# A minibinder for a ubiquitin-like domain-containing protein from Fagales

Target sequence: MVLFKITGGELKPEIEMPPSATILKLKEKIYELLKVEVGRQTLMFGHILMENDRIIDSYFFPQFIMLSLTVTPLLGQPKVNISLKSIDKVENIRIRETQKVAELREKISRRWGIPIKQITLFRLSEEMDDNLLLSAYYISQDSEIEVQIQIDPR

Starting binder: QSLLLPSEEFRKLAKEFVKGLLEALEKYEGDFKKIKKAFKKVVEKEEKKLTEEMKDAFEGYRISLVEYFEEDVGDDKEKQKKYKKRLKKFYKRL

A model of the two together, with the target as the first chain:
């Protein structure tokens, strides 16, 4: 098994692949984890483009492999559907990938009637930074965001 | 030749690079700050030898070996031992 660390955003997931697998199969695993469509993924080793039809073992990777992921922006910055998951419910909402995390927190506050300071957002267990774009957390169509609500008023 | 090893000249440079990293790990065992400084000097030494055709591939090795060490290994001595062991495996493959 070969271990890849995916970089380029705020999340740095690790993915294990058999060395006989293709880069395309690696991109399919990234889709399973992040919900970023394969066709939008560009993977680089330094400045070397990873090609979909090549077998991982053909690259002669070092024992530690960091690949940068760049996600091709959607034309026109359309709204996409994402899932908000809290302890009590799952709710779908529409947002643009280019919006800030703060804008999402504000939208949740208004929609759920909860003070904004009680809301904390997580993407794959990482707390999201208000000042960053949703795209920095690989948010795209059908992404899931965890919403933690602190009911104890402070 | 793979795209990450574009020539026999680059393979020799990569082997020298990895050897330099291993020597730094042995010399400064357990001292993250000294290892980090030594790694920077090894990178600078090898960067002076790069031809244009080598630069793209070398950047990938620099990121995967040096930046990985700084970000994911750090001053954790158990992770440093694992990093060194795995780097020795890569050295033998070169």
């Amino acid at each position: 098994m070969v271990l890849f660390k995916i970089t380029g955003g705020e999340l740095k997931p690790e993915i294990e692949m058999p060395p006989s697998a293709t880069i395309l199969k690696l991109k399919e695993k990234i889709y399973e984890l992040l919900k970023v469509e394969v066709g939008r993924q560009t993977l680089m080793f330094g400045h070397i483009l990873m090609e979909n039809d090549r077998i991982i073992d053909s690259y002669f990777f070092p024992q530690f492999i960091m690949l940068s992921l760049t996600v091709t922006p959607l034309l026109g910055q359309p709204k996409v559907n994402i899932s908000l998951k809290s302890i009590d419910k799952v709710e779908n909402i529409r947002i643009r990938e280019t919006q800030k995390v703060a804008e999402l927190r504000e939208k949740i506050s208004r929609r759920w009637g909860i003070p904004i300071k009680q809301i904390t957002l997580f993407r794959l267990s990482e707390e999201m930074d208000d000042n960053l774009l949703l795209s920095a957390y690989y948010i795209s169509q059908d992404s899931e965001i965890e919403v933690q609500i602190q009911i104890d008023p402070r | 030749q793979s795209l990450l090893l574009p020539s026999e000249e680059f393979r020799k440079l990569a082997k020298e690079f990895v050897k330099g990293l291993l020597e730094a790990l042995e010399k400064y065992e357990g001292d993250f700050k000294k290892i980090k400084k030594a790694f920077k000097k090894v990178v600078e030494k090898e960067e002076k030898k790069l031809t244009e055709e080598m630069k793209d591939a070398f950047e990938g090795y620099r990121i995967s070996l040096v930046e990985y060490f700084e970000e994911d290994v750090g001053d954790d001595k158990e992770k440093q031992k694992k990093y060194k062991k795995r780097l020795k495996k890569f050295y033998k493959r070169l």

All structures here are computed, and every effect on binding is an estimate that no experiment has tested.

## The N-terminal loop and its partners

The first variant carries Ser2Pro in the binder's N-terminal loop, where the serine hydrogen-bonds to the backbone of target Tyr59. Predicted affinity falls sharply. Pro2 makes no lasting contact, and although binder Arg93 gains a salt bridge to target Asp57, binder Leu4 loses its packing against Phe45, Ile48 and Tyr59. Proline cannot donate a hydrogen bond and restricts the backbone, which may pull the neighboring leucine out of place.

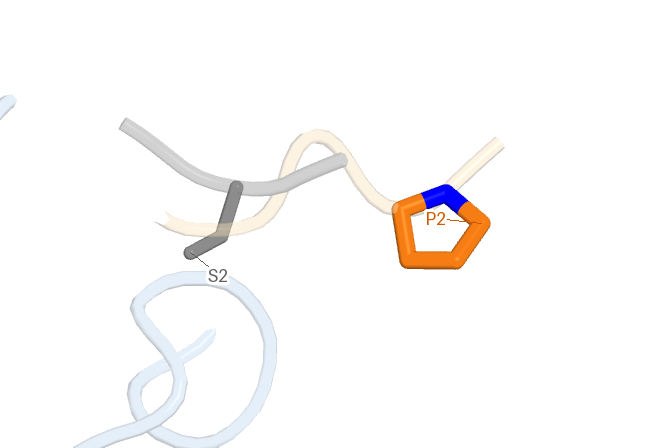
Ser2Pro, with the old binder overlaid on the new pose and the old side chain gray, the new one orange; target residues, blue in the close-ups, are too distant to appear here. Here and below, any dashes link polar atoms that lie close in one sampled model; a bond that most other predictions lack is treated as absent in the text.

The next variant combines Leu3Phe, Glu67Gln, Tyr83Phe and Arg93Lys. Leu3 rests on target Arg54 and Tyr59, Glu67 grazes Met66, Tyr83 lies against Phe64, and Arg93 covers Phe60 while hydrogen-bonding to the Phe61 backbone. The result is a poorer predicted binder than the starting design. Phe3 only brushes Arg54 and Ser58, Gln67 still grazes Met66, and Phe83 leaves Phe64. Lys93 keeps the hydrogen bond but trades Phe60 for a salt bridge with Asp57. Binder Ser2 and Leu4 also lose contacts, so a loosened loop may contribute, though no edit can be singled out.

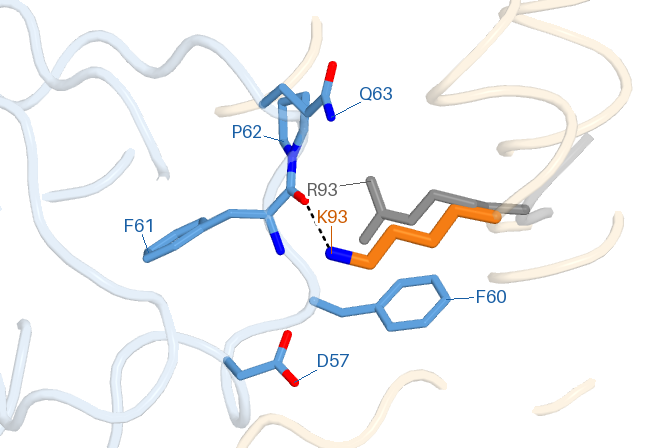
Arg93Lys beside target Asp57, Phe60, Phe61, Pro62 and Gln63.

## Along helices 3 and 4

Arg11Gln, Asp56Glu, Glu59Leu and Tyr83Arg come together. Arg11, in helix 1, just reaches target Phe60. In helix 3, Asp56 hydrogen-bonds to His47 and packs against it and Ile48, while Glu59 lies on Gly46 and His47. Tyr83, in helix 4, meets Phe64. This variant underperforms the start in silico. The binder shifts: Gln11 now meets His47, Arg83 meets Pro62, Glu56 skims Gly8 and Leu59 has no stable partner. Losing the original fit around His47 is a plausible cause.

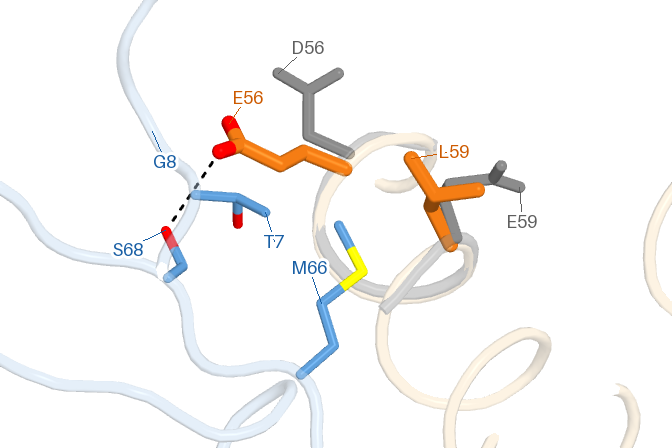
Asp56Glu and Glu59Leu near target Thr7, Gly8, Met66 and Ser68, with the old binder overlaid on the new pose.

Another variant joins Leu3Asp, Ile63Val, Ser64Tyr and Arg86Met. Leu3 sits on target Arg54 and Tyr59, Ile63 packs against Met66, and Ser64 hydrogen-bonds to the Met66 backbone. Arg86 bonds to the Gln63 backbone and leans on Phe64. Predicted affinity is far lower, and the complex cannot be modeled reliably. Putting a charge in place of a packing leucine could be responsible, as could a large ring in place of a small hydrogen-bonding serine.

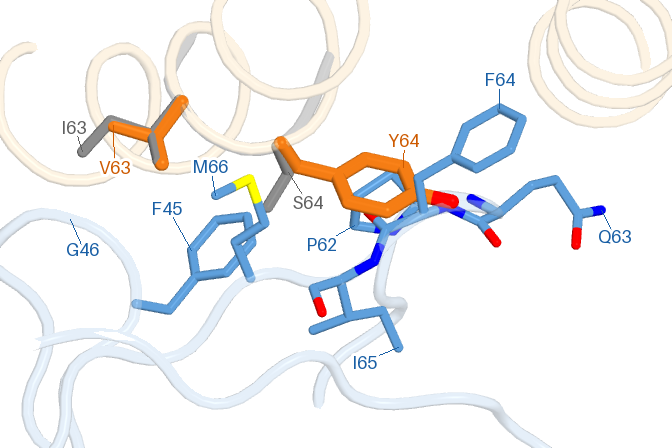
Ser64Tyr and Ile63Val, overlaid on the earlier pose, near target Phe45, Phe64, Ile65 and Met66.

Asp72Asn alters a helix 3 residue that packs against target Lys5 and forms a salt bridge with it, but also lies near the like-charged Glu14. Predicted affinity increases, and this variant becomes the current lead. Asn72 hydrogen-bonds to Lys5, while binder Leu3 gains packing on Ser58 and Arg11 on Phe60. The neutral amide probably relieves repulsion from Glu14 without giving up the lysine. A salt bridge can be worth less than it appears when a like charge is close by.

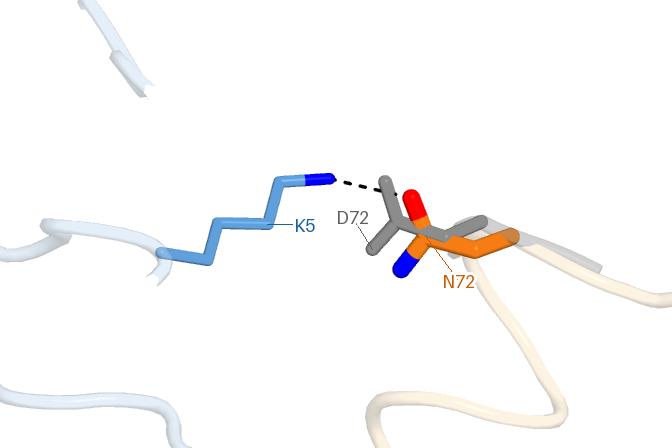
Asp72Asn and target Lys5.

On this lead come Glu67Val, Lys82Ile, Arg86Asp and Tyr91Phe. Of the four old residues, only Arg86 has steady target contacts, packing against Gln63 and Phe64. The combination is a better predicted binder and becomes the current lead, with Asn72 retained. Asp86 packs against the same residues despite its reversed charge, and the other three still have no steady partner. The contacts do not explain the gain, which belongs to the edits as a group.

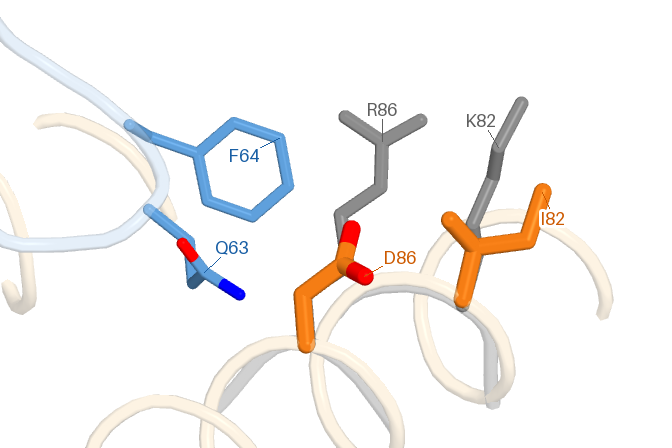
Arg86Asp and Lys82Ile, with target Gln63 and Phe64.

## Helices 1 and 2

Gly20Glu adds a charged side chain in helix 1, where the glycine has no regular contact with the target. Predicted affinity is essentially unchanged, so the lead stands. Glu20 also stays clear of the target, which likely explains the tolerance.

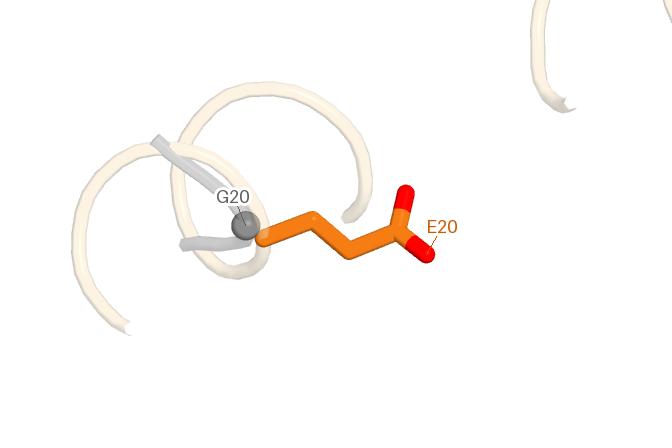
Gly20Glu, with no target residue near enough to draw.

Lys33Glu reverses a charge in helix 2, again at a residue without a steady target partner. The variant performs about as well as the lead in silico and is not carried forward. Glu33 finds no partner either, suggesting that this charge matters little to recognition.

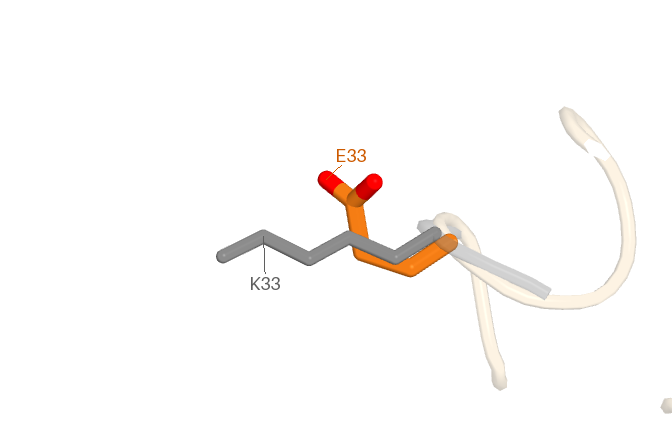
Lys33Glu, with no target residue in range.

## Around target Phe45, Phe60 and Phe64

Gly60Asp changes a helix 3 glycine that lightly touches target Phe45 and Gly46. The edit is expected to hurt binding severely, and no dependable pose emerges. A glycine this close to the target may leave no room for a side chain, and a carboxylate would be costly to bury beside a phenyl ring.

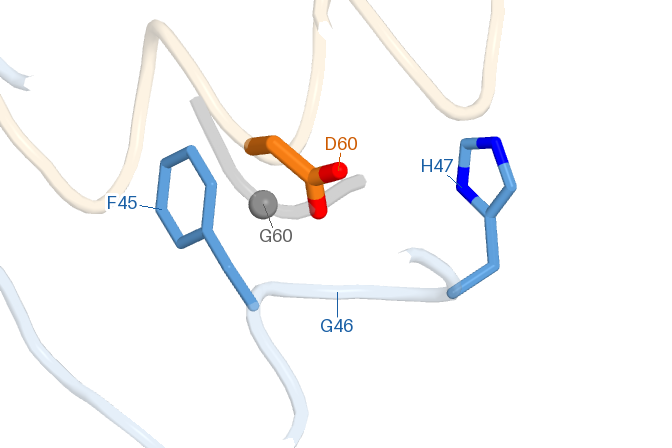
Gly60Asp beside target Phe45, Gly46 and His47.

Leu4His is tried with Asp56Leu, Glu59Phe and Ser64Leu. In the lead, Leu4 nestles among target Phe45, Ile48, Tyr59 and Phe61, its backbone bonded to that of Tyr59. Asp56 contacts His47 and Ile48, Glu59 contacts Gly46 and His47, and Ser64 bonds to the Met66 backbone. This is a much poorer predicted binder, and its placement is uncertain. Polar histidine seems ill suited to the hydrophobic cluster, but the three polar-to-hydrophobic swaps may matter as much.

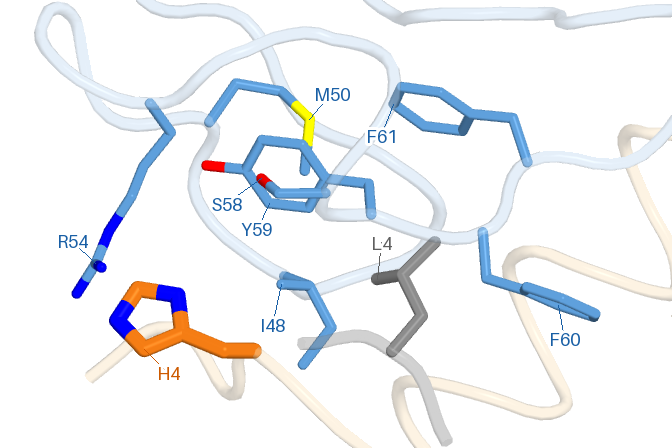
Leu4His, overlaid on the earlier pose, among target Ile48, Met50, Tyr59 and Phe61.

The following variant carries Arg11Ala, Asp56Lys, Glu59Tyr and Tyr61Arg. Arg11 rests on target Phe60, and Asp56 and Glu59 both meet His47. Tyr61 packs against Phe45 and Pro62 and hydrogen-bonds to the Phe60 backbone. Predicted affinity drops steeply, with no trustworthy arrangement of the two chains. Arginine may be a poor substitute for a ring on this nonpolar surface, although the other edits confound that reading.

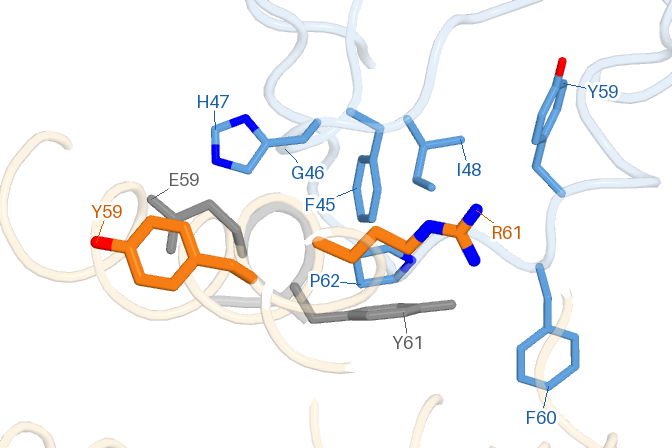
Tyr61Arg and Glu59Tyr, overlaid on the earlier pose, near target Phe45, His47, Phe60 and Pro62.

Leu5Ala, Glu71Lys, Lys89Ala and Phe90Leu form the next set. Leu5 and Phe90 both press on target Phe60, and Phe90 also covers Pro62. Glu71 and Lys89 make only glancing contact with Met66 and Gln63, respectively. In silico the variant badly underperforms the lead, and the model cannot place it with confidence. Shrinking two hydrophobic partners of Phe60 at once is a likely contributor.

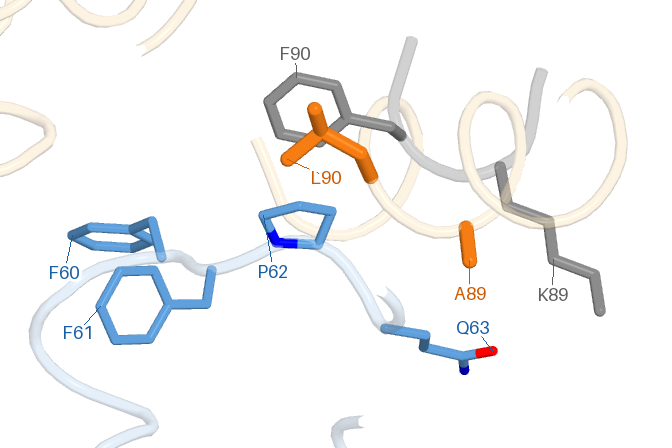
Phe90Leu and Lys89Ala beside target Phe60, Phe61, Pro62 and Gln63.

A further variant has Ile63Tyr, Tyr68Leu, Asp86Glu and Lys89Glu. Ile63 and Tyr68 share target Met66, Tyr68 and Asp86 share Phe64, and Asp86 packs on Gln63, which Lys89 brushes. Together the edits are expected to weaken binding greatly, and the pose is unresolved. Added bulk at position 63 and a lost ring at 68 may spoil the fit over Phe64 and Met66.

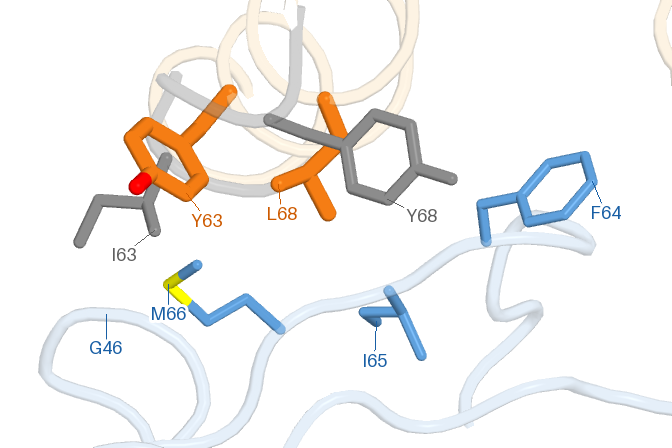
Tyr68Leu and Ile63Tyr near target Gly46, Phe64, Ile65 and Met66.

## The C-terminus and the face opposite Gly46

Lys92Asn removes a charge near the end of helix 4, where the lysine has no persistent target contact. Predicted affinity holds about level, and the lead is kept. Asn92 is likewise unengaged, so this position appears permissive even though it adjoins Arg93, which does contact the target.

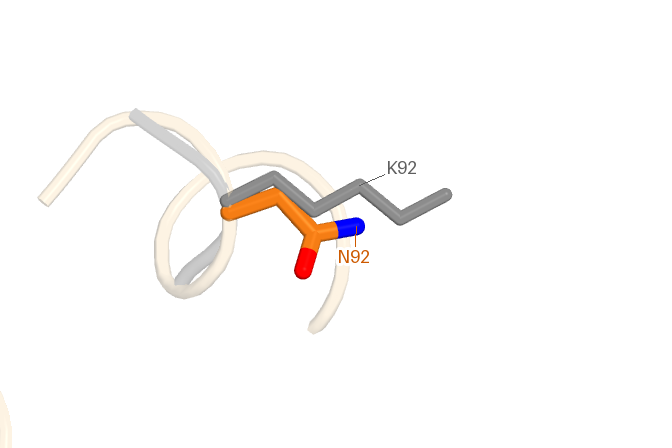
Lys92Asn, with no target residue close enough to show.

Gly60Ile puts a branched hydrophobic side chain at the glycine that skims target Phe45 and Gly46. Predicted affinity is much lower, and no reliable complex is obtained. Since aspartate and isoleucine both fare badly here, lack of space is a likelier explanation than charge alone.

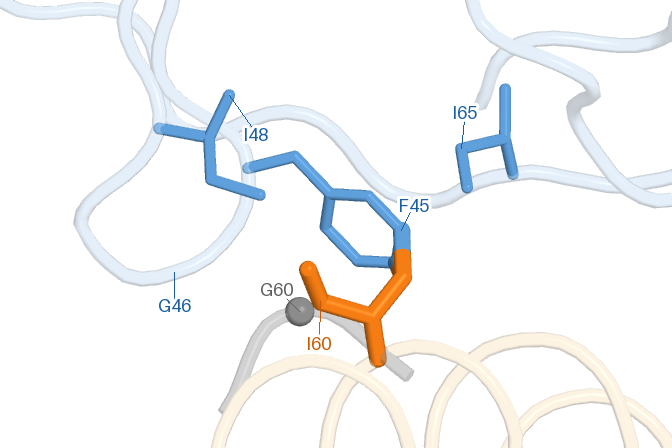
Gly60Ile near target Phe45, Gly46, Ile48 and Ile65.

## What the target asks of a binder

The best design overall carries Glu67Val, Asp72Asn, Lys82Ile, Arg86Asp and Tyr91Phe. It is a better predicted binder than the start, and its interface is modeled with confidence.

Final binder: QSLLLPSEEFRKLAKEFVKGLLEALEKYEGDFKKIKKAFKKVVEKEEKKLTEEMKDAFEGYRISLVVYFEENVGDDKEKQKIYKKDLKKFFKRL

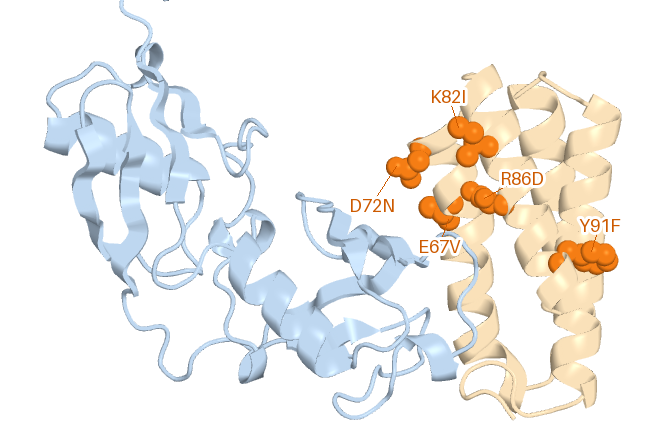
The final complex, with the target pale blue, the binder pale orange and side chains that differ from the start as orange spheres.

The predictions favor hydrophobic cover for the target's aromatic surface. Binder Leu3 rests on Tyr59, Leu4 sits among Phe45, Ile48, Tyr59 and Phe61, and Tyr61 lies on Phe45 and Pro62. Leu5, Phe90 and Arg93 meet Phe60, while Ile63, Tyr68 and Tyr83 cover Phe64 and Met66. They also favor keeping polar Asp56 and Glu59 by target His47, and a small hydrogen-bonding Ser64 by Met66. These preferences rest on modeled contacts and grouped edits, so each one alone is uncertain.

Single edits give firmer guidance: the predictions favor glycine at binder position 60, neutral asparagine over aspartate at 72 opposite target Lys5, and avoiding proline at 2. Positions 20, 33 and 92 tolerate the substitutions tried, whereas reshaping several established contacts at once is generally predicted to be costly.